# Mutating a minibinder against a DUF7673 protein

The target was a DUF7673 domain-containing protein from Ectothiorhodospira haloalkaliphila.

Target sequence: MNPDALADPMEQDDTQWQRTQAAREAAGLPALMRLFEVAQTHGGQAATVRRFLLGLYNGDAWPMNLNDLRGLDPSIQADVLAVLAMDMSPRREIHHYVAGAEALLRAWWQRHAKP

Starting binder: MSEKTREVYHFILSLAESGNPSPEDIAEGRRLVRRLQREVEEGKNGSEEEIATLEMLAGVLDRLQ

Structure prediction before any mutation:
């Protein structure tokens, strides 16, 4: 590589972003599917994961208490981190990566919004 | 989700994680999802969450093709 070719930072940044995002999606998409499965189980971990996913969907409506993540099993914590990494500079909104995800999130929203 | 749907969920997720699922396994996944969707349409214990989950699984299979 020509050292002077590095003087085109816009092209280098885009290529680096593409590689980084591809790696994040490779880990993040399976992690997201595992979190959607956990979110549909019973108990406190499921409730925390639902709130996390709702927070990614609409943070204004669903603020997340980050301390709650400490109660998750380590494997679920790893999945949360992988999804967050994917969502830092995402190609699309979190609910657009997985068909049907928005319908599920909206069903949870309606149920939780009316305690 | 129903126990039947959870089993299909795990099967399809394993296909996605394998990196190179066979066309036979993809076709089996589609058959399983369509059967569950038909059962929901026939009024066999379908919730909004069950419908959405089946849509997610169909979308995963579409991505694997």
């Amino acid at each position: 590589m020509n050292p002077d070719a590095l003087a085109d930072p816009m092209e280098q940044d885009d290529t680096q972003w593409q590689r980084t995002q591809a790696a994040r999606e490779a880990a993040g998409l399976p992690a997201l599917m595992r979190l959607f499965e956990v979110a549909q189980t019973h108990g406190g971990q499921a409730a925390t994961v639902r709130r996390f996913l709702l927070g990614l969907y609409n943070g204004d409506a669903w603020p997340m208490n980050l301390n709650d993540l400490r109660g998750l099993d380590p494997s679920i914590q790893a999945d949360v981190l992988a999804v967050l990494a994917m969502d830092m500079s995402p190609r699309r909104e979190i609910h657009h990566y997985v068909a049907g995800a928005e319908a599920l999130l909206r069903a949870w929203w309606q149920r939780h919004a009316k305690p | 989700m129903s126990e039947k749907t959870r089993e299909v969920y795990h099967f399809i997720l394993s296909l996605a994680e394998s990196g190179n699922p066979s066309p036979e396994d993809i076709a089996e996944g589609r058959r399983l999802v369509r059967r569950l969707q038909r059962e929901v349409e026939e009024g066999k214990n379908g919730s909004e969450e069950e419908i959405a989950t089946l849509e997610m699984l169909a979308g995963v299979l579409d991505r694997l093709q």

All structures and outcomes here were computed rather than measured, and real binding may differ.

## Thr53 to glycine

Computationally, the binder carrying glycine in place of Thr53 bound far less favorably than the starting design, our template. The threonine had hydrogen-bonded to target Gln40; without it, the complex could not be modelled reliably. Glycine may also have loosened the binder's third helix.

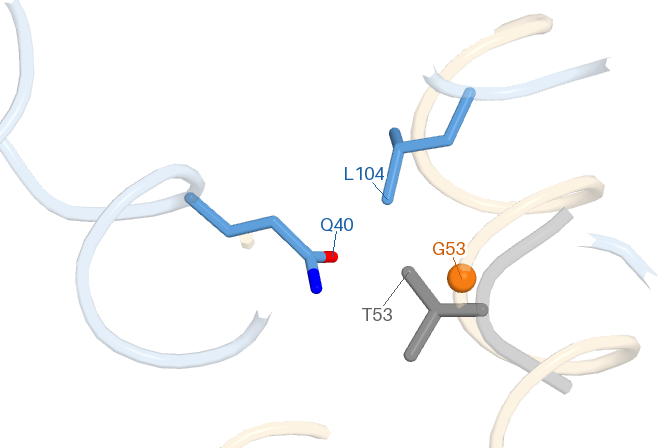
Glycine in place of Thr53 near target Gln40 and Leu104, with old side chains gray, new ones orange and target residues blue. Throughout, dashed lines are the polar contacts of just the one model drawn; the text goes by what most predictions agree on, which may be fewer bonds.

## His10 to aspartate

Predicted binding dropped sharply with aspartate in place of His10. The first-helix histidine had hydrogen-bonded to target Glu37 and rested against it. No convincing complex emerged, plausibly because the two acids repelled each other.

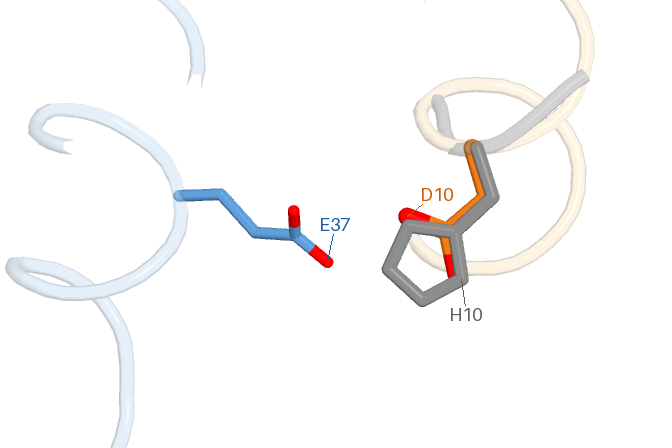
Aspartate in place of His10, overlaid on the template pose, by target Glu37.

## Glu48 to phenylalanine, Glu49 to tryptophan

With phenylalanine in place of Glu48 and tryptophan in place of Glu49, the binder was expected to bind better, and it became the template. Glu48 had only grazed target Ala107, whereas phenylalanine covered Ala103, Leu104 and Ala107. Tryptophan kept target Leu104 and exchanged a salt bridge to Arg111 for contact with Trp108. Together, the rings probably buried enough nonpolar surface to offset the lost bridge and binder Thr53's lost hydrogen bond.

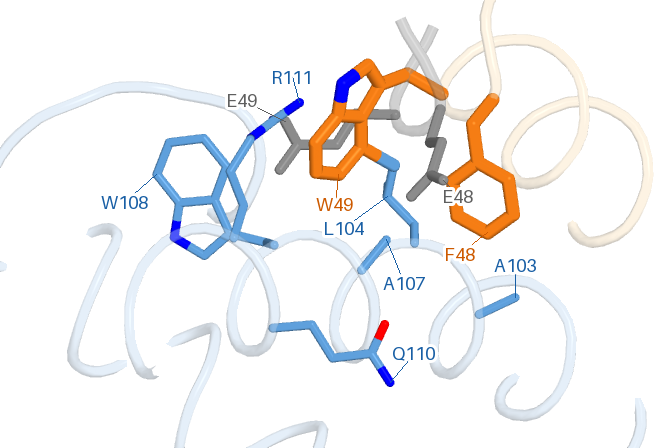
Phenylalanine and tryptophan in place of Glu48 and Glu49, by target Ala103, Leu104, Ala107, Trp108 and Arg111.

## Glu17 to alanine

Alanine in place of Glu17 was a large predicted loss for binding. The glutamate had lain against target Pro30 and paired with Arg34. Alanine could form no salt bridge, which may explain why the binder's placement became uncertain.

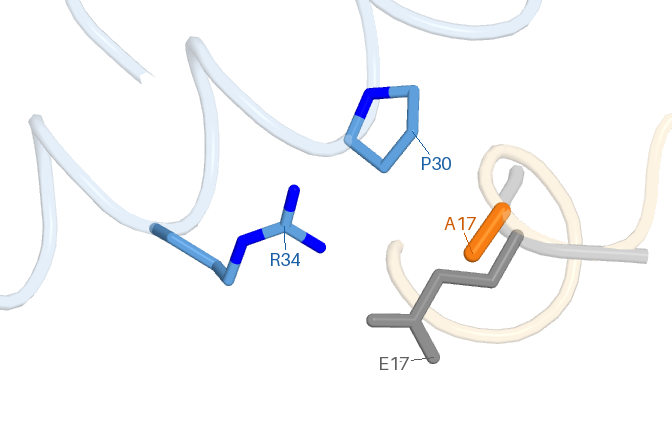
Alanine in place of Glu17, overlaid on the template pose, by target Pro30 and Arg34.

## Ala52 to leucine, Arg63 to glutamine

The variant with leucine in place of Ala52 and glutamine in place of Arg63 was modelled as binding much less tightly than the template. Leucine spread from target Leu104 onto Ala103 and Ala107, apparently crowding binder Phe48 off Ala103 and Leu104. Glutamine still touched target Tyr97 but lost arginine's hydrogen bond to it, salt bridge to Glu25 and contact with Leu29. Either mutation could have been responsible.

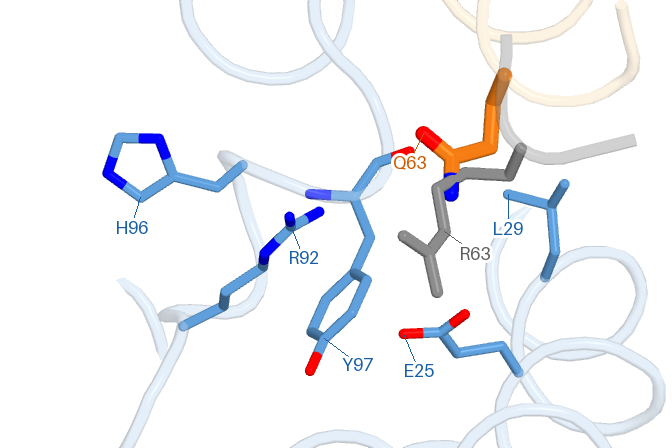
Glutamine in place of Arg63, by target Glu25, Leu29 and Tyr97.

## Tyr9 to asparagine, Asp62 to arginine

Asparagine in place of Tyr9, with arginine in place of Asp62, was predicted to weaken binding greatly, and gave no dependable complex. Tyr9 had hydrogen-bonded to the backbone of target Met33 while contacting Met33 and Phe36. Asp62 had no lasting target contact, making the tyrosine the likelier cause.

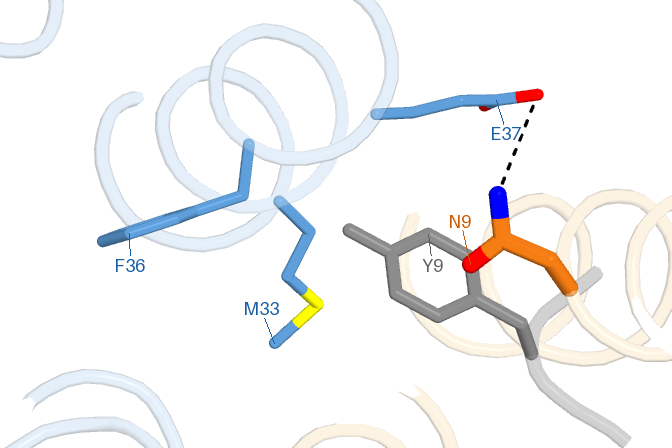
Asparagine in place of Tyr9, by target Met33, Phe36 and Glu37.

## Tyr9 to leucine

In the calculations, leucine in place of Tyr9 compared very poorly with the template, and the binding mode was unresolved. Hydrophobicity alone seemed insufficient: leucine lacked both the ring and the hydroxyl available to bond with target Met33.

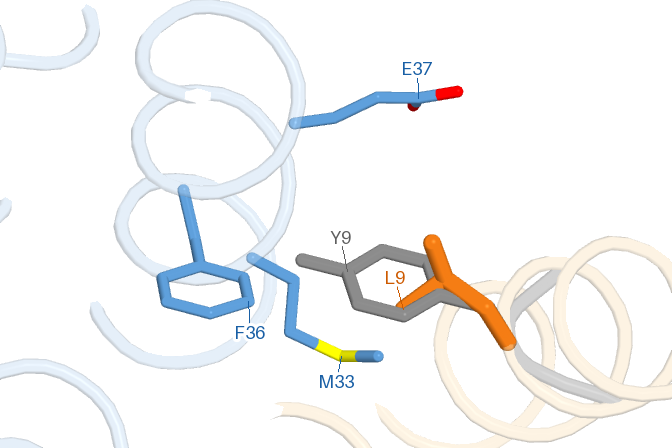
Leucine in place of Tyr9, overlaid on the template pose, by target Met33 and Phe36.

## Arg6 to phenylalanine, Tyr9 to phenylalanine, Leu13 to valine

With phenylalanine in place of both Arg6 and Tyr9, and valine in place of Leu13, computed binding fell steeply. No trustworthy complex remained. The mutations removed Arg6's salt bridge to target Glu37, deleted Tyr9's hydroxyl and shortened the side chain covering target Pro30, Met33 and Arg34. Their effects could not be separated.

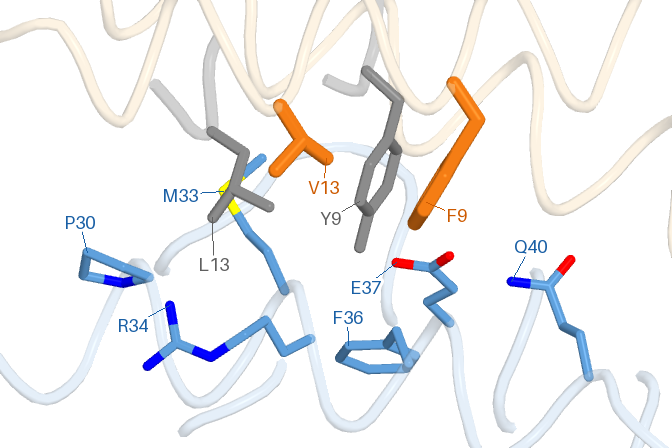
Phenylalanine and valine in place of Tyr9 and Leu13, by target Pro30, Met33, Arg34 and Phe36.

## His10 to tyrosine, Leu13 to valine

Given tyrosine in place of His10 and valine in place of Leu13, the binder was expected to bind far worse. Tyrosine preserved the hydrogen bond to target Glu37, but valine reached only Met33, abandoning Pro30 and Arg34. That suggested valine was too short, although it was not tested alone.

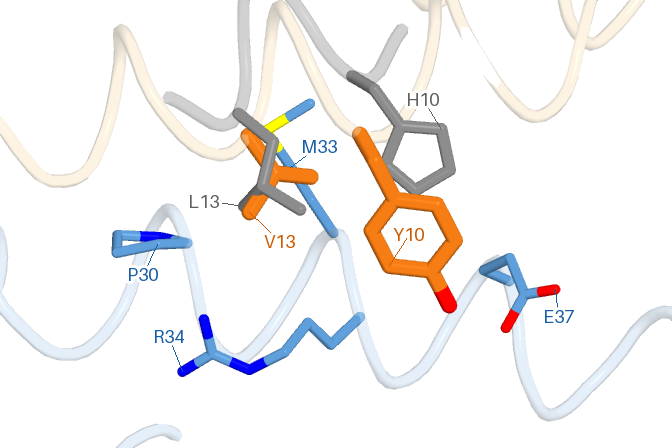
Tyrosine and valine in place of His10 and Leu13, by target Pro30, Met33, Arg34 and Glu37.

## Tyr9 to arginine

Arginine in place of Tyr9 was a heavy loss in predicted binding, leaving the pose in doubt. Arginine can donate hydrogen bonds, but its flexible, charged side chain presumably suited target Met33 and Phe36 poorly.

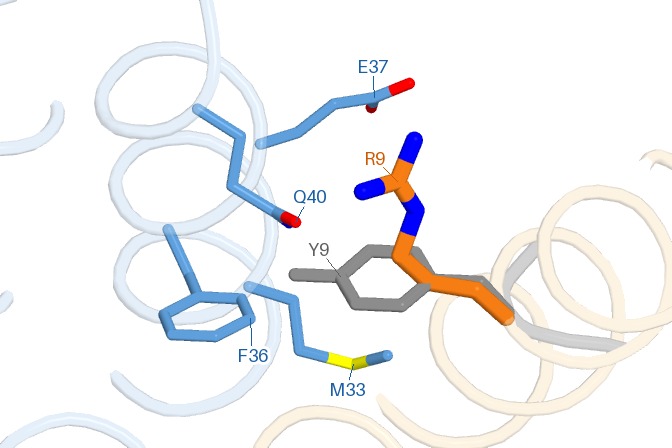
Arginine in place of Tyr9, overlaid on the template pose, by target Met33, Phe36 and Glu37.

## Glu17 to lysine

The variant with lysine in place of Glu17 was computed to bind much more weakly, with no settled position on the target. A positive charge replaced the acid that had paired with target Arg34. Like the alanine result, this pointed to the salt bridge's importance.

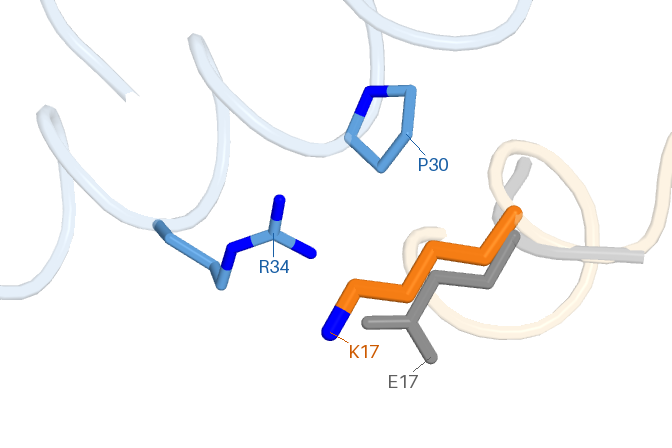
Lysine in place of Glu17, overlaid on the template pose, by target Pro30 and Arg34.

## Met56 to leucine

Leucine in place of Met56 was predicted to strengthen binding, and this design became the template. Methionine had contacted target Phe36 and Tyr97; leucine met Phe36 and Val98, and its backbone hydrogen-bonded to that of Ala99. Binder Thr53 also regained target Gln40. The more compact side chain may have seated the third helix better against this loop.

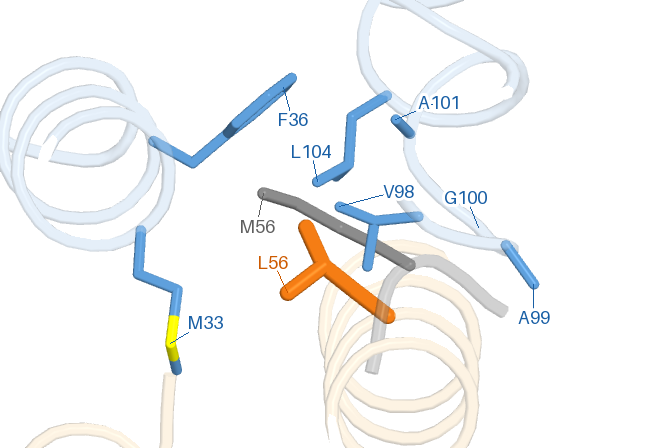
Leucine in place of Met56, by target Phe36, Val98 and Ala99.

## Ala16 to isoleucine

The binder carrying isoleucine in place of Ala16 fared far worse than the template in modelled binding. Isoleucine added target Leu29 and Met33 to alanine's contact with Pro30, while binder Glu17 slipped off Pro30. Crowding was possible, but the contacts did not explain so large a loss.

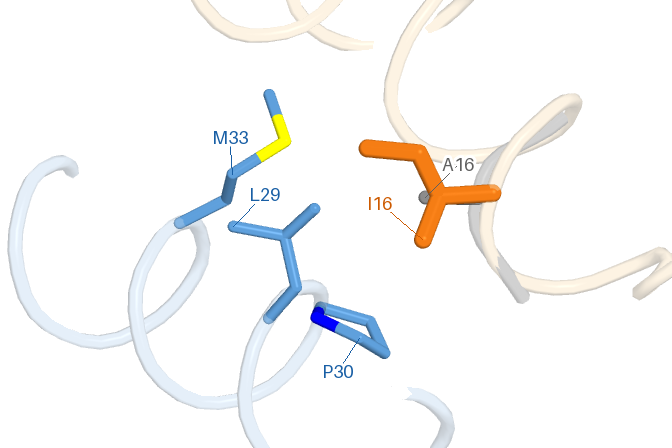
Isoleucine in place of Ala16, by target Leu29, Pro30 and Met33.

## Phe48 to glutamate, Trp49 to aspartate, Arg63 to leucine

Predicted binding stayed about level with glutamate in place of Phe48, aspartate in place of Trp49 and leucine in place of Arg63, so the template was kept. Position 48 let go of target Ala103 and Ala107. Aspartate lost target Ala107 and Trp108 but restored the bridge to Arg111. Leucine contacted target Leu29 and Tyr97 and removed a positive charge near Arg92. Gains and losses may have cancelled.

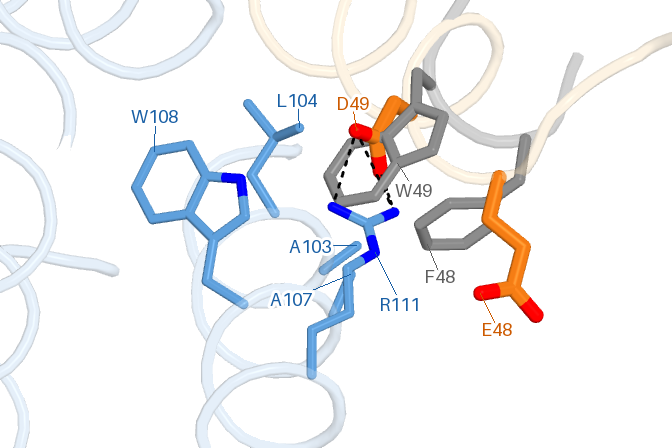
Glutamate and aspartate in place of Phe48 and Trp49, by target Ala103, Leu104, Ala107, Trp108 and Arg111.

## Leu13 to tryptophan, Thr53 to asparagine

With tryptophan in place of Leu13 and asparagine in place of Thr53, binding was expected to be far worse, and no credible complex formed. Tryptophan may have overfilled leucine's space against target Pro30, Met33 and Arg34, or asparagine may have disturbed the bond to Gln40.

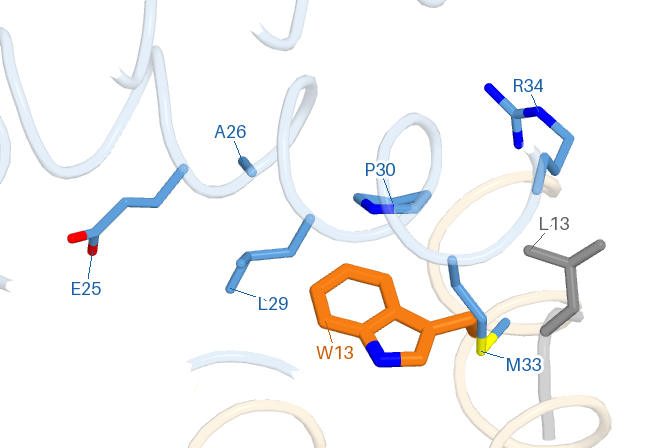
Tryptophan in place of Leu13, by target Pro30, Met33 and Arg34.

## Ala16 to glutamate, Ala52 to lysine, Arg63 to lysine

Glutamate in place of Ala16, with lysine in place of both Ala52 and Arg63, was a major computed loss. The pose was unreliable. Long, charged side chains replaced alanines that had faced nonpolar target Pro30 and Leu104, a likely mismatch, while position 63 stayed positive near target Arg92.

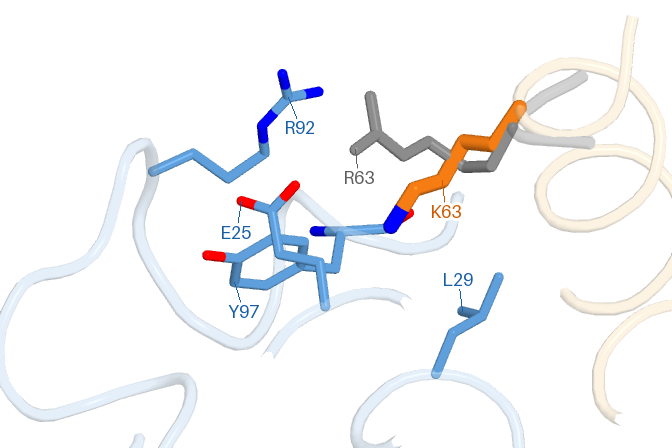
Lysine in place of Arg63, overlaid on the template pose, by target Glu25, Arg92 and Tyr97.

## Leu57 to phenylalanine

The variant with phenylalanine in place of Leu57 was predicted to bind far less tightly. The ring pressed against target Met33, which leucine had only brushed, but binder Tyr9 and His10 lost their hydrogen bonds to target Met33 and Glu37. The added bulk perhaps displaced the first helix.

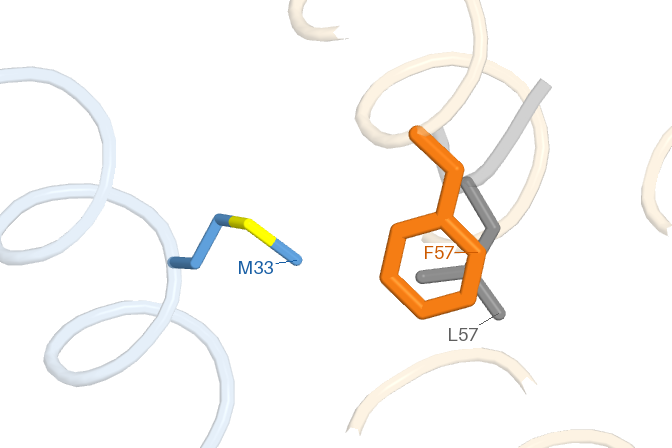
Phenylalanine in place of Leu57, by target Met33.

## Ile12 to leucine, Leu13 to methionine, Leu56 to aspartate

Leucine in place of Ile12, methionine in place of Leu13 and aspartate in place of Leu56 together weakened predicted binding severely, leaving no clear pose. The first two were conservative mutations beside target Met33. Burying aspartate against target Phe36 and Val98 looked most costly, though nothing isolated it.

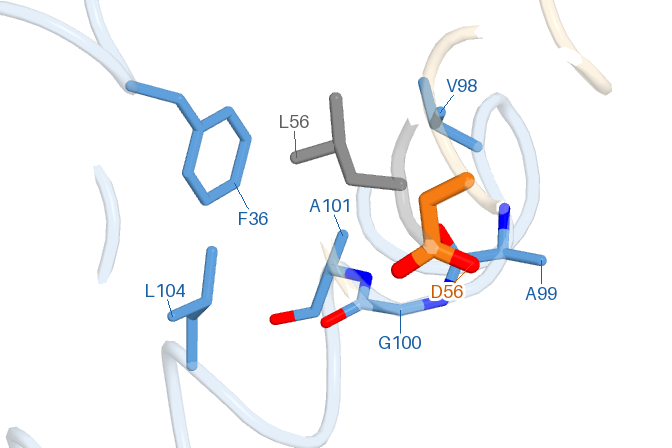
Aspartate in place of Leu56, overlaid on the template pose, by target Phe36, Val98 and Ala99.

## Trp49 to glutamate, Arg63 to tyrosine, Leu64 to phenylalanine

Computationally, the binder with glutamate in place of Trp49, tyrosine in place of Arg63 and phenylalanine in place of Leu64 bound more favorably, and became the template. Glutamate gave up target Ala107 and Trp108, kept Leu104 and recovered the bridge to Arg111. Tyrosine removed the charge near target Arg92, hydrogen-bonded to Glu25 and lay against Leu29 and Tyr97. Phenylalanine firmed up a marginal contact with target Leu29. No single mutation could be credited.

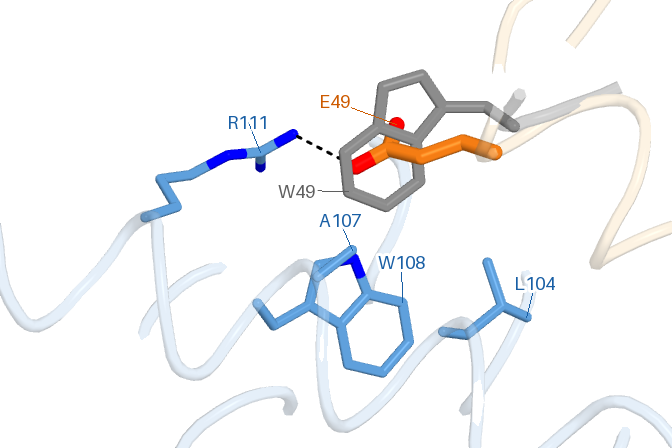
Glutamate in place of Trp49, by target Leu104, Ala107, Trp108 and Arg111.

## What the predictions favored

That last design was the best overall, with a confidently modelled interface and far better predicted binding than the start. It carried Phe48, Leu56, Tyr63 and Phe64, with Glu49 restored.

Final binder: MSEKTREVYHFILSLAESGNPSPEDIAEGRRLVRRLQREVEEGKNGSFEEIATLELLAGVLDYFQ

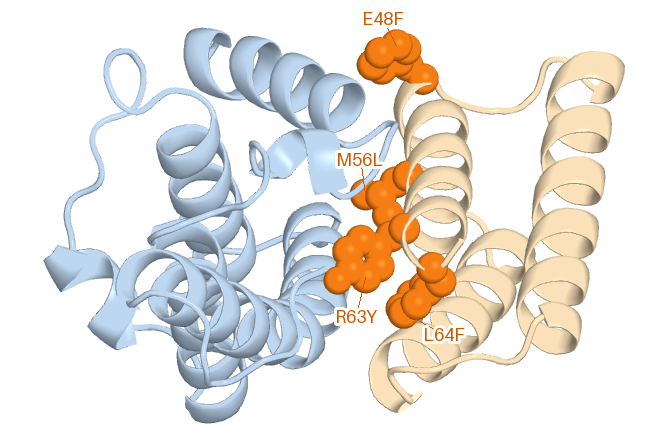
The final complex, with the target pale blue, the binder pale orange and side chains differing from the start as orange spheres.

On the binder's first helix, the predictions favored Tyr9's ring and hydroxyl at target Met33, a hydrogen-bonding histidine at 10 facing target Glu37, and an acid at 17 facing target Arg34. Mid-sized aliphatic Ile12 and Leu13 and small Ala16 covered the target's Pro30 and Met33 patch.

On the third helix, they favored leucine at 56 against target Phe36 and Val98, Val60 over target Met33, and threonine at 53 for target Gln40. The best combination set Phe48 and small Ala52 against the target's Ala103 to Ala107 stretch, an acid at 49 by target Arg111, and aromatics at 63 and 64 over target Leu29.

The predictions argued against replacing Tyr9, removing the acid at 17, putting one at 10, or adding bulk at 16 or 57. Less certainly, because those mutations came in combination, they disfavored resizing Leu13, enlarging Ala52 and burying a charge at 56.